Design review of a nanobody against NrdH-redoxin

The target was NrdH-redoxin from Bacillales, possibly a single domain of the protein: MHKIILYTQPDCPPCEYSKLFLQEHGFDFEIKDIQKDPIAKKELIKKYQSFSTPTFIIDDSVIYGFDLEKITTALNIEV

The starting nanobody, numbered sequentially along its chain, was: QVQLQESGGGLVQAGGSLRLSCAASERKFRYYTVGWFRQAPGREREFLAQIALLSGFIYYAESVKDRTTISRDNAKNTVYLEMNNLNADDTGIYFCAAATPSYRITVENVDYWGQGTQVTVSS

A model of the two together, with the target as the first chain:
């Protein structure tokens, strides 16, 4: 079981791609929309040093953008 | 590692059409955005079209959108580029490219390039 947080925003095609990927592989994840939630935006910038979406938090890993190799490694899956 | 194989190039008459294919054997191919670029002699690589394989999102370069179609066949792990009404300016090497999903693929963010397939338009 992994703890997964996905930071997103509206009008973000790679964010939608990221949701589809996680759903296809059966993972539960929390979505934090940085446009709707200013606390999430500050958290993304201050805690995770990220200025873009999507950003994946998978257990202890912070992954910027849809980086397939890093994401699959963090999830311990092969695609 | 994804290995891209283009096919469908060759000699085409002006006013004709081309249909190019880009295939890969790796299952992870379907998680990429795949695009087509071309390179005319003495020029830089020019973006033509892209398709995000999981979502189906498509973008076309404005200069070719009225005569170009990009499509996919996920069962065959293949992406197609069709372009109609060819002229001499369409002559060049056509490259398949794969990149992780983003808004737009660019030469700088491509993860894998195919070897290219020559298209020559005769008058």
């Amino acid at each position: 079981m992994h703890k997964i947080i996905l930071y997103t925003q509206p009008d973000c095609p790679p964010c939608e791609y990221s949701k589809l990927f996680l759903q296809e592989h059966g993972f539960d994840f929390e979505i934090k929309d940085i446009q709707k939630d200013p606390i999430a935006k500050k958290e993304l910038i201050k805690k995770y040093q990220s200025f873009s979406t999507p950003t994946f938090i998978i257990d202890d890993s912070v992954i910027y953008g849809f980086d397939l190799e890093k994401i699959t490694t963090a999830l311990n899956i092969e695609v | 590692q994804v290995q891209l194989q283009e096919s469908g190039g060759g000699l085409v008459q002006a006013g004709g059409s081309l249909r190019l294919s880009c295939a890969a054997s790796e299952r992870k191919f379907r998680y990429y955005t795949v695009g087509w670029f071309r390179q005319a002699p003495g020029r830089e690589r020019e973006f033509l079209a892209q398709i995000a394989l999981l979502s189906g999102f498509i973008y076309y370069a404005e200069s070719v959108k009225d005569r170009t179609t990009i499509s996919r066949d996920n069962a065959k792990n293949t992406v197609y580029l069709e372009m109609n009404n060819l002229n001499a300016d369409d002559t060049g090497i056509y490259f398949c490219a794969a990149a992780t999903p983003s808004y737009r693929i660019t030469v700088e963010n491509v993860d894998y390039w195919g070897q290219g397939t020559q298209v020559t338009v005769s008058s």

Every structure and binding effect described here was predicted by computation, and none was measured.

The first step was Arg30Tyr, in CDR1 of the binder, and predicted binding was about the same as for the starting design, which served as the template. Arg30 had formed a salt bridge with target Glu24 and a backbone hydrogen bond to target Tyr17. Tyrosine lay against Glu24 and hydrogen-bonded to it, while the backbone bonds from binder residues 30 and 32 to Tyr17 disappeared. A long, neutral hydrogen-bond donor could apparently stand in for the charge. The template was unchanged.

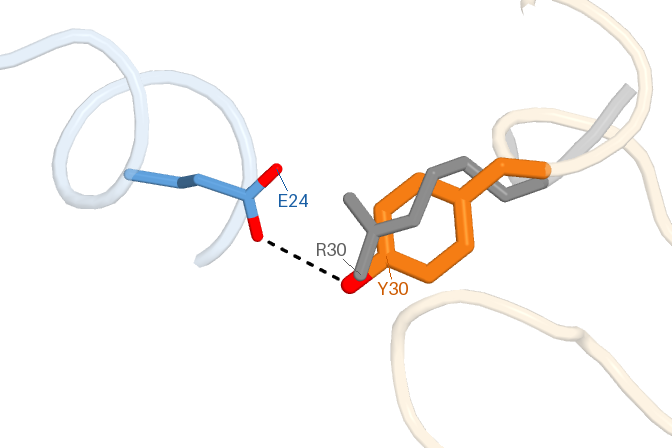
Arg30Tyr beside target Glu24, with the old side chain in gray, the new one in orange and the target in blue. Only one of the repeated predictions is pictured each time, with dashes for its possible hydrogen bonds; the description keeps to bonds found in a majority of the models.

The Tyr31Leu variant, also in CDR1, was a weaker predicted binder than the template and was set aside. Tyr31 had nestled among target Phe21, Glu24, His25, Leu68 and Val79, hydrogen-bonding to Glu24 and His25 and, through its backbone, to Tyr17. The leucine variant could not be placed reliably on the target. Leucine is hydrophobic but has neither ring nor hydroxyl, which suggested that this partly polar site needed more than a greasy side chain.

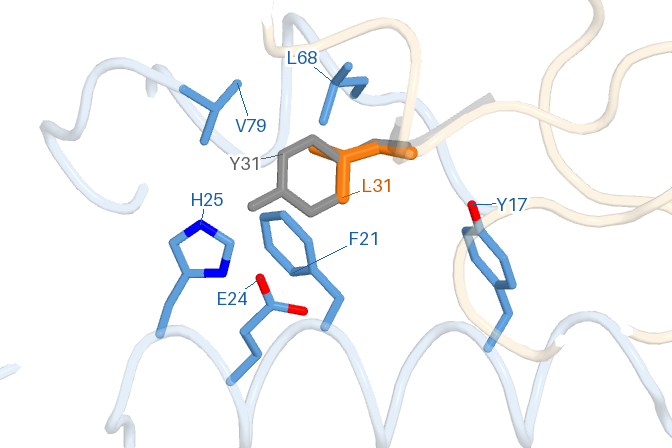
Tyr31Leu among target Tyr17, Phe21, Glu24, His25, Leu68 and Val79.

In the Tyr31Arg variant, the modelled association with the target was weaker than in the template, and no dependable binding geometry emerged. Arginine could in principle have paired with target Glu24, but its charge would have been poorly suited to Phe21, Leu68 and Val79. Together, the two replacements suggested that tyrosine served by combining an aromatic face with a polar tip. Tyr31 stayed.

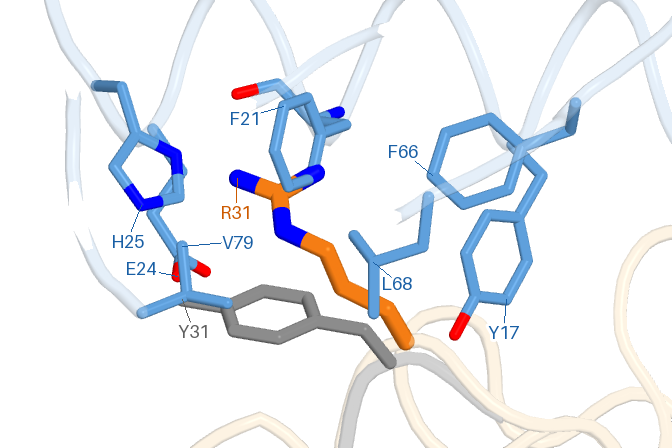
Tyr31Arg laid onto the earlier design's pose, with target Tyr17, Phe21, Glu24, His25, Phe66, Leu68 and Val79.

All told, the Arg30Asn variant was expected to bind more weakly than the template. The arginine's salt bridge to target Glu24 gave way to a complex whose arrangement was uncertain. Asparagine can donate hydrogen bonds, but it is shorter than arginine or tyrosine and may have been unable to reach the carboxylate. The substitution was dropped.

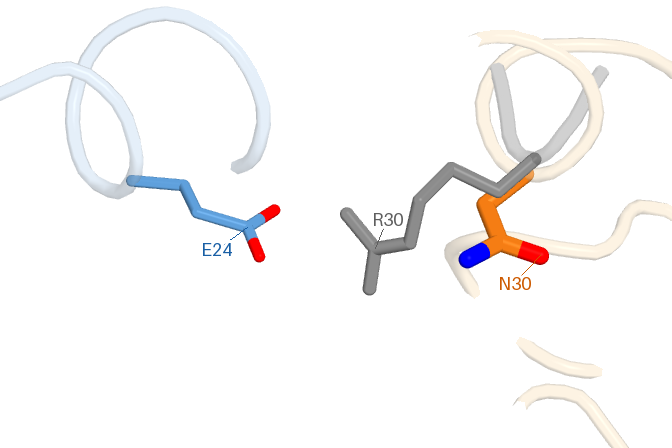
Arg30Asn near target Glu24.

According to the prediction, the Phe57Arg variant, altered in CDR2, bound better than the template. Phe57 had rested against target Pro13. Arginine preserved that contact and added a salt bridge with target Glu16, while binder Leu54 gained a backbone hydrogen bond to target Tyr17. The likely advantage was a side chain with enough hydrocarbon to cover the proline and a charged end for the nearby acid. This variant became the template.

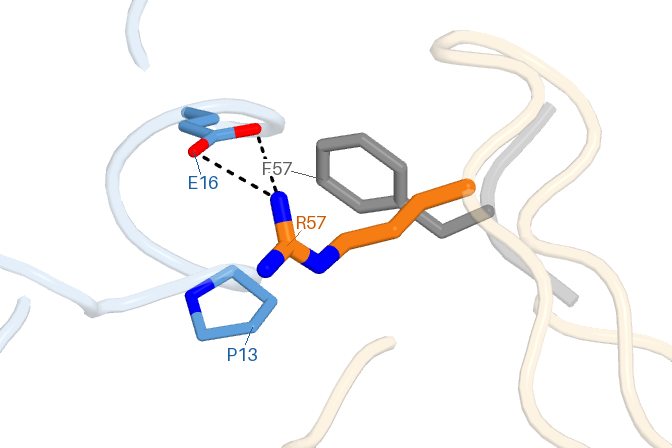
Phe57Arg with target Pro13 and Glu16.

With Tyr59Ile in CDR2 and Thr100Asn in CDR3 applied together, predicted binding was greatly enhanced. Tyr59 had touched target Pro13, whereas isoleucine made no lasting contact. Thr100 had only grazed target Phe66, but asparagine fitted against Phe66 and Asp67 and hydrogen-bonded to the backbone of Leu68. Elsewhere, binder Lys28 gained a salt bridge with target Glu69, while the Arg57 bridge to Glu16 and the backbone bonds from Arg30 and Tyr32 to Tyr17 were lost. The asparagine's new contacts offered a plausible explanation, but the shares of the two substitutions could not be separated. Both entered the template.

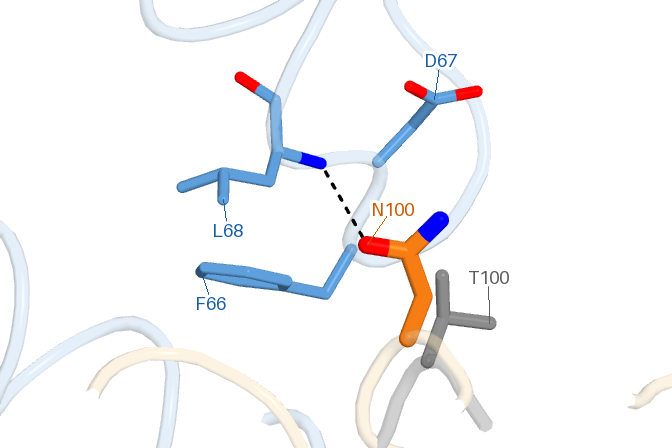
Thr100Asn with target Phe66, Asp67 and Leu68.

The variant combining Arg30Leu and Arg57Lys, set against this template, was a far weaker predicted binder. Leu30 gave up the salt bridge with target Glu24 and only skimmed Tyr17, and binder Tyr31 also lost its hydrogen bond to Glu24. Lys57 lay against target Pro13 as arginine had. The visible damage therefore centred on Glu24, although a cost from the lysine could not be excluded. Neither substitution was kept.

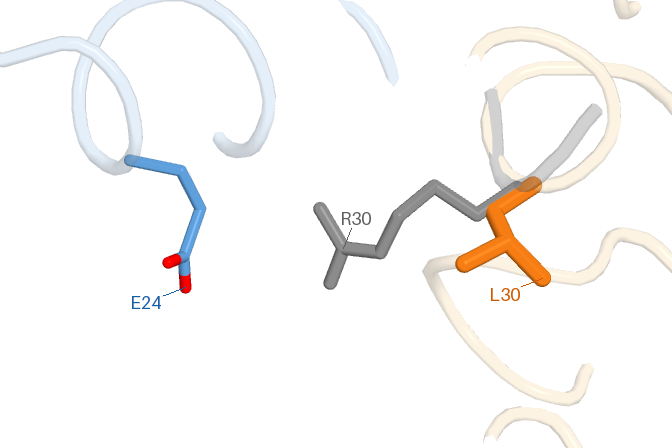
Arg30Leu near target Glu24.

In the Tyr112Ile variant, changed in CDR3, the computed association was weaker than in the template. Tyr112 had been in only marginal contact with target Glu69, and isoleucine had no steady partner on the target. Binder Lys28 also lost its contact with target Val79. The tyrosine may have helped to position neighbouring binder residues, since its direct contact seemed too faint to explain the loss. It was retained.

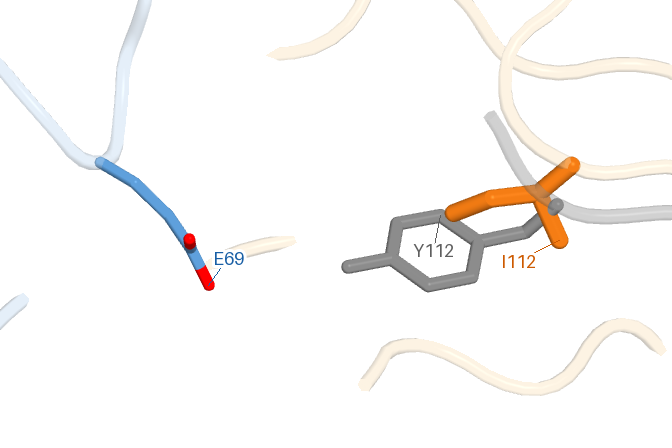
Tyr112Ile near target Glu69.

All told, the Arg30Asp variant was predicted to bind far more weakly, and its position on the target was unresolved. The substitution replaced the positive partner of target Glu24 with a short, negative side chain, probably turning attraction into repulsion. This fitted the earlier steps at position 30, where only tyrosine, another long donor, had matched arginine. The template kept Arg30.

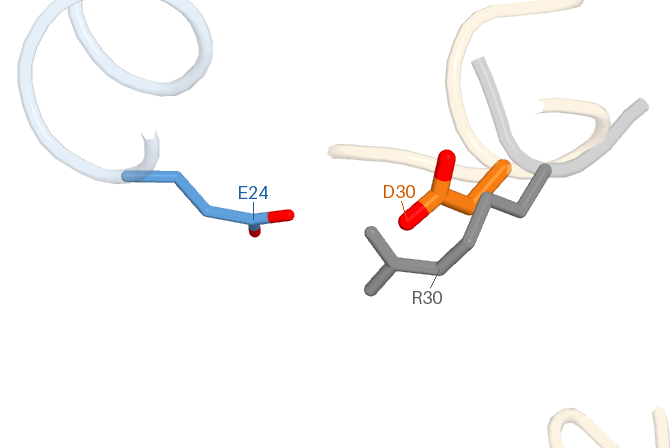
Arg30Asp laid onto the earlier design's pose, with target Glu24.

According to the prediction, the Leu53Thr variant bound worse than the template. Leucine and threonine at this CDR2 position both just brushed target Tyr17, so the contacts did not explain the result. A smaller, more polar, beta-branched residue might have supported the loop less well. Leu53 remained.

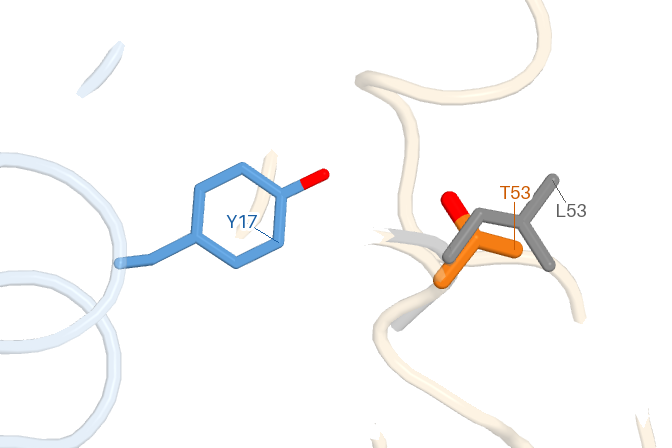
Leu53Thr near target Tyr17.

With Ser55His applied in CDR2, predicted binding was reduced. Ser55 had lain at the fringe of target Tyr17 and Leu20, and histidine made fuller contact with both. The added contact thus brought no benefit, perhaps because the ring crowded the loop or buried polar atoms without partners. The serine was kept.

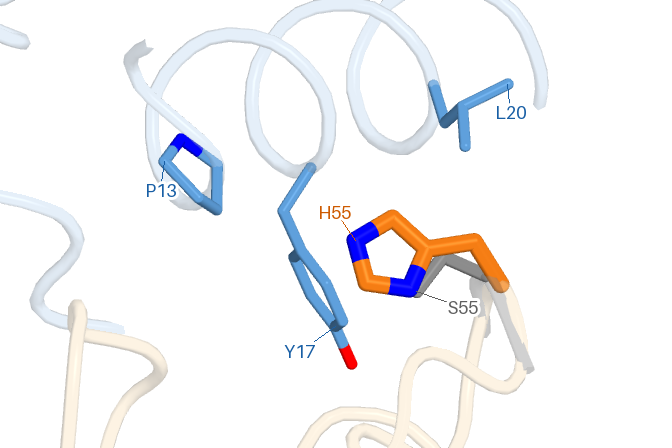
Ser55His with target Pro13, Tyr17 and Leu20.

The Leu54Val variant, set against the template, was a much weaker binder in the model. Leu54, in CDR2, had covered a hydrophobic patch formed by target Tyr17, Leu20 and Phe21 on a helix. With valine, no trustworthy complex was obtained. Valine is also nonpolar, but it is a carbon shorter and branches next to the backbone, so it probably could not fill the same space. The substitution was discarded.

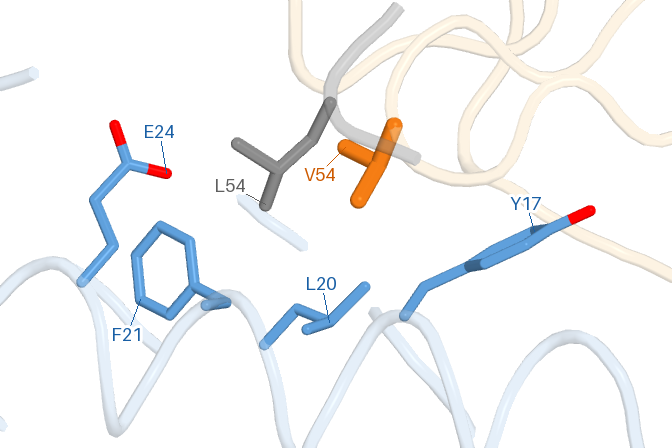
Leu54Val with target Tyr17, Leu20, Phe21 and Glu24.

In the Pro101Gly variant, the predicted association was far weaker than in the template. Pro101, in CDR3, had sat against the aromatic rings of target Tyr17 and Phe66, whereas the glycine variant found no convincing placement. Glycine removes both the proline's nonpolar surface and its restraint on the backbone, and either loss could have mattered. The proline stayed.

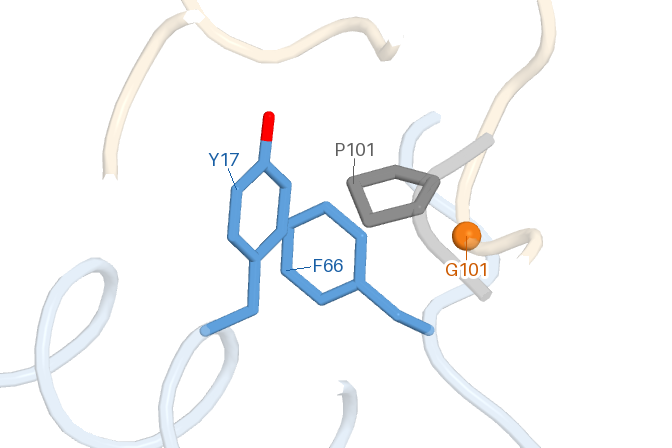
Pro101Gly with target Tyr17 and Phe66.

All told, the Asn100Gln variant was computed to bind more weakly than the template. Glutamine kept the contact with target Asp67 and the hydrogen bond to the Leu68 backbone, but no longer lay against Phe66. Binder Lys28 also came away from target Val79. The amide could still do its job, so the extra methylene probably spoiled the fit around it. The template was unchanged.

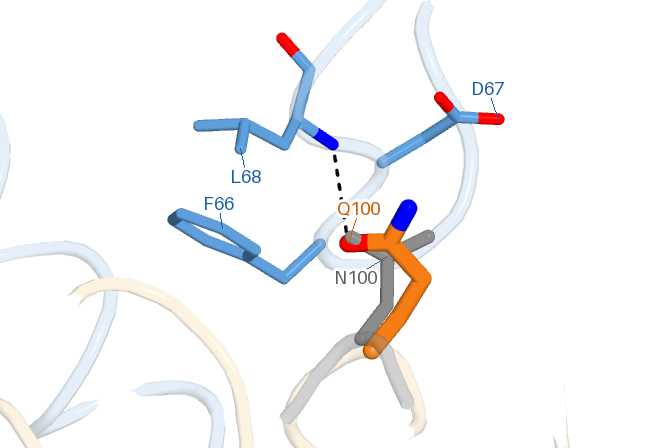
Asn100Gln with target Phe66, Asp67 and Leu68.

According to the prediction, the Asn100Trp variant bound far worse than the template. In place of the asparagine's close fit against target Phe66, Asp67 and the Leu68 backbone, there was no well-defined binding mode. The indole was probably too bulky for a site where even glutamine had been unfavorable. Asn100 was retained.

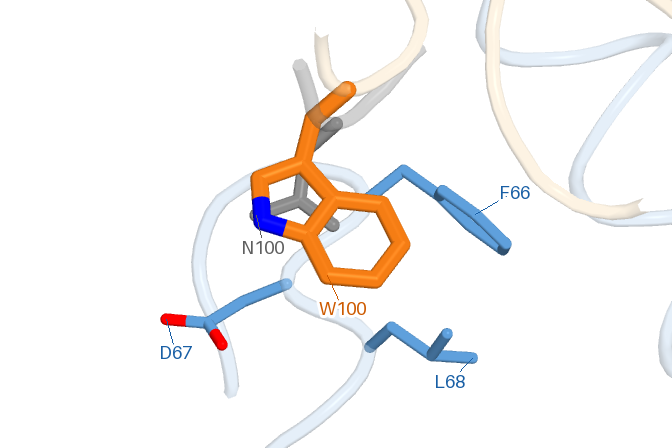
Asn100Trp with target Phe66, Asp67 and Leu68.

With Arg27Lys and Tyr32Lys applied together in CDR1, predicted binding was sharply reduced. Arg27 had lightly touched target Val79, and Lys27 made no consistent contact. Lys32 remained against target Leu68, as tyrosine had, and formed a salt bridge with Glu69, but binder Lys28 lost its own bridge to that residue. The ion pair had thus changed hands, possibly at the cost of aromatic cover for Leu68. Neither substitution could be blamed alone, and both were dropped.

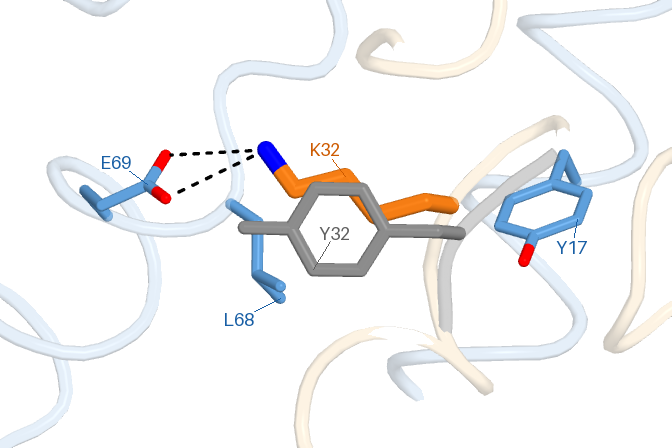
Tyr32Lys with target Tyr17, Leu68 and Glu69.

The Asp111Lys variant, altered in CDR3, was a stronger predicted binder than the template. Asp111 had made no stable contact with the target, and lysine came only into glancing contact with target Glu69. With no new salt bridge to account for it, the gain may have reflected longer-range electrostatics, as a negative charge near an acidic part of the target became positive. The substitution was carried forward.

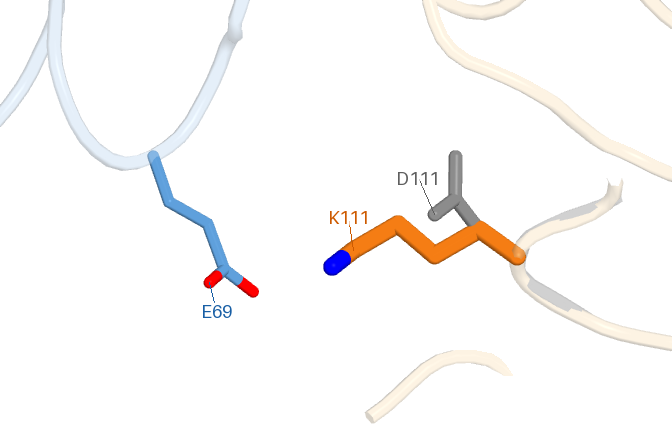
Asp111Lys near target Glu69.

That variant was the best design overall. It carried Phe57Arg, Tyr59Ile, Thr100Asn and Asp111Lys, its modelled interface was well defined, and it was predicted to bind far better than the starting nanobody.

Its sequence was: QVQLQESGGGLVQAGGSLRLSCAASERKFRYYTVGWFRQAPGREREFLAQIALLSGRIIYAESVKDRTTISRDNAKNTVYLEMNNLNADDTGIYFCAAANPSYRITVENVKYWGQGTQVTVSS

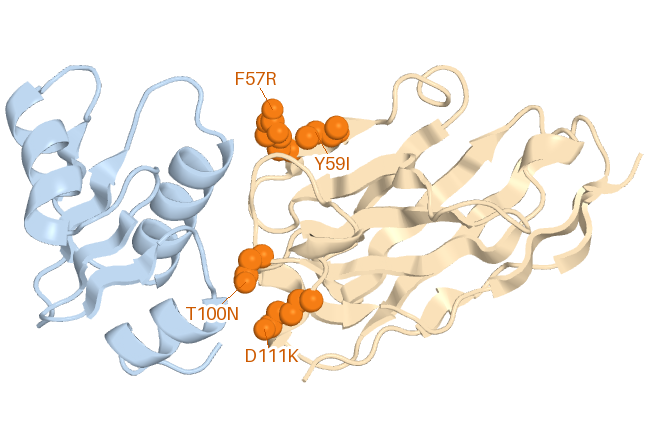
The whole final complex, with the target in pale blue, the binder in pale orange and the side chains that differ from the start as orange spheres.

Across these steps, the predictions favored closely fitted side chains on the target's hydrophobic surface. Binder Tyr31 offered a ring to Phe21, Leu68 and Val79 and hydrogen bonds to Glu24 and His25. Binder Leu54 covered Tyr17, Leu20 and Phe21, and Pro101 supplied a rigid ring against Tyr17 and Phe66. At position 100, the preference was for a compact amide that reached the Leu68 backbone while staying against Phe66 and Asp67. Binder Ala52 against Tyr17, and Tyr103 against Cys12, Pro13 and Pro14, also contributed contacts but were never varied.

Around this core, the predictions favored positive or hydrogen-bonding side chains facing the target's acids: a long donor, arginine or tyrosine, at position 30 for Glu24, and lysines at 28 and 111 near Glu69, though Lys28 itself was untested. Arginine was preferred to phenylalanine at 57, beside target Pro13, although its bridge to Glu16 did not persist. The changes to avoid were a short or acidic residue at 30, loss of the tyrosine at 31, smaller residues at 54 or 101, and larger ones at 55 or 100. The paired lysines at 27 and 32 were also disfavored, as were replacements of Leu53 and Tyr112, whose faint contacts with the target did not make them safe to change.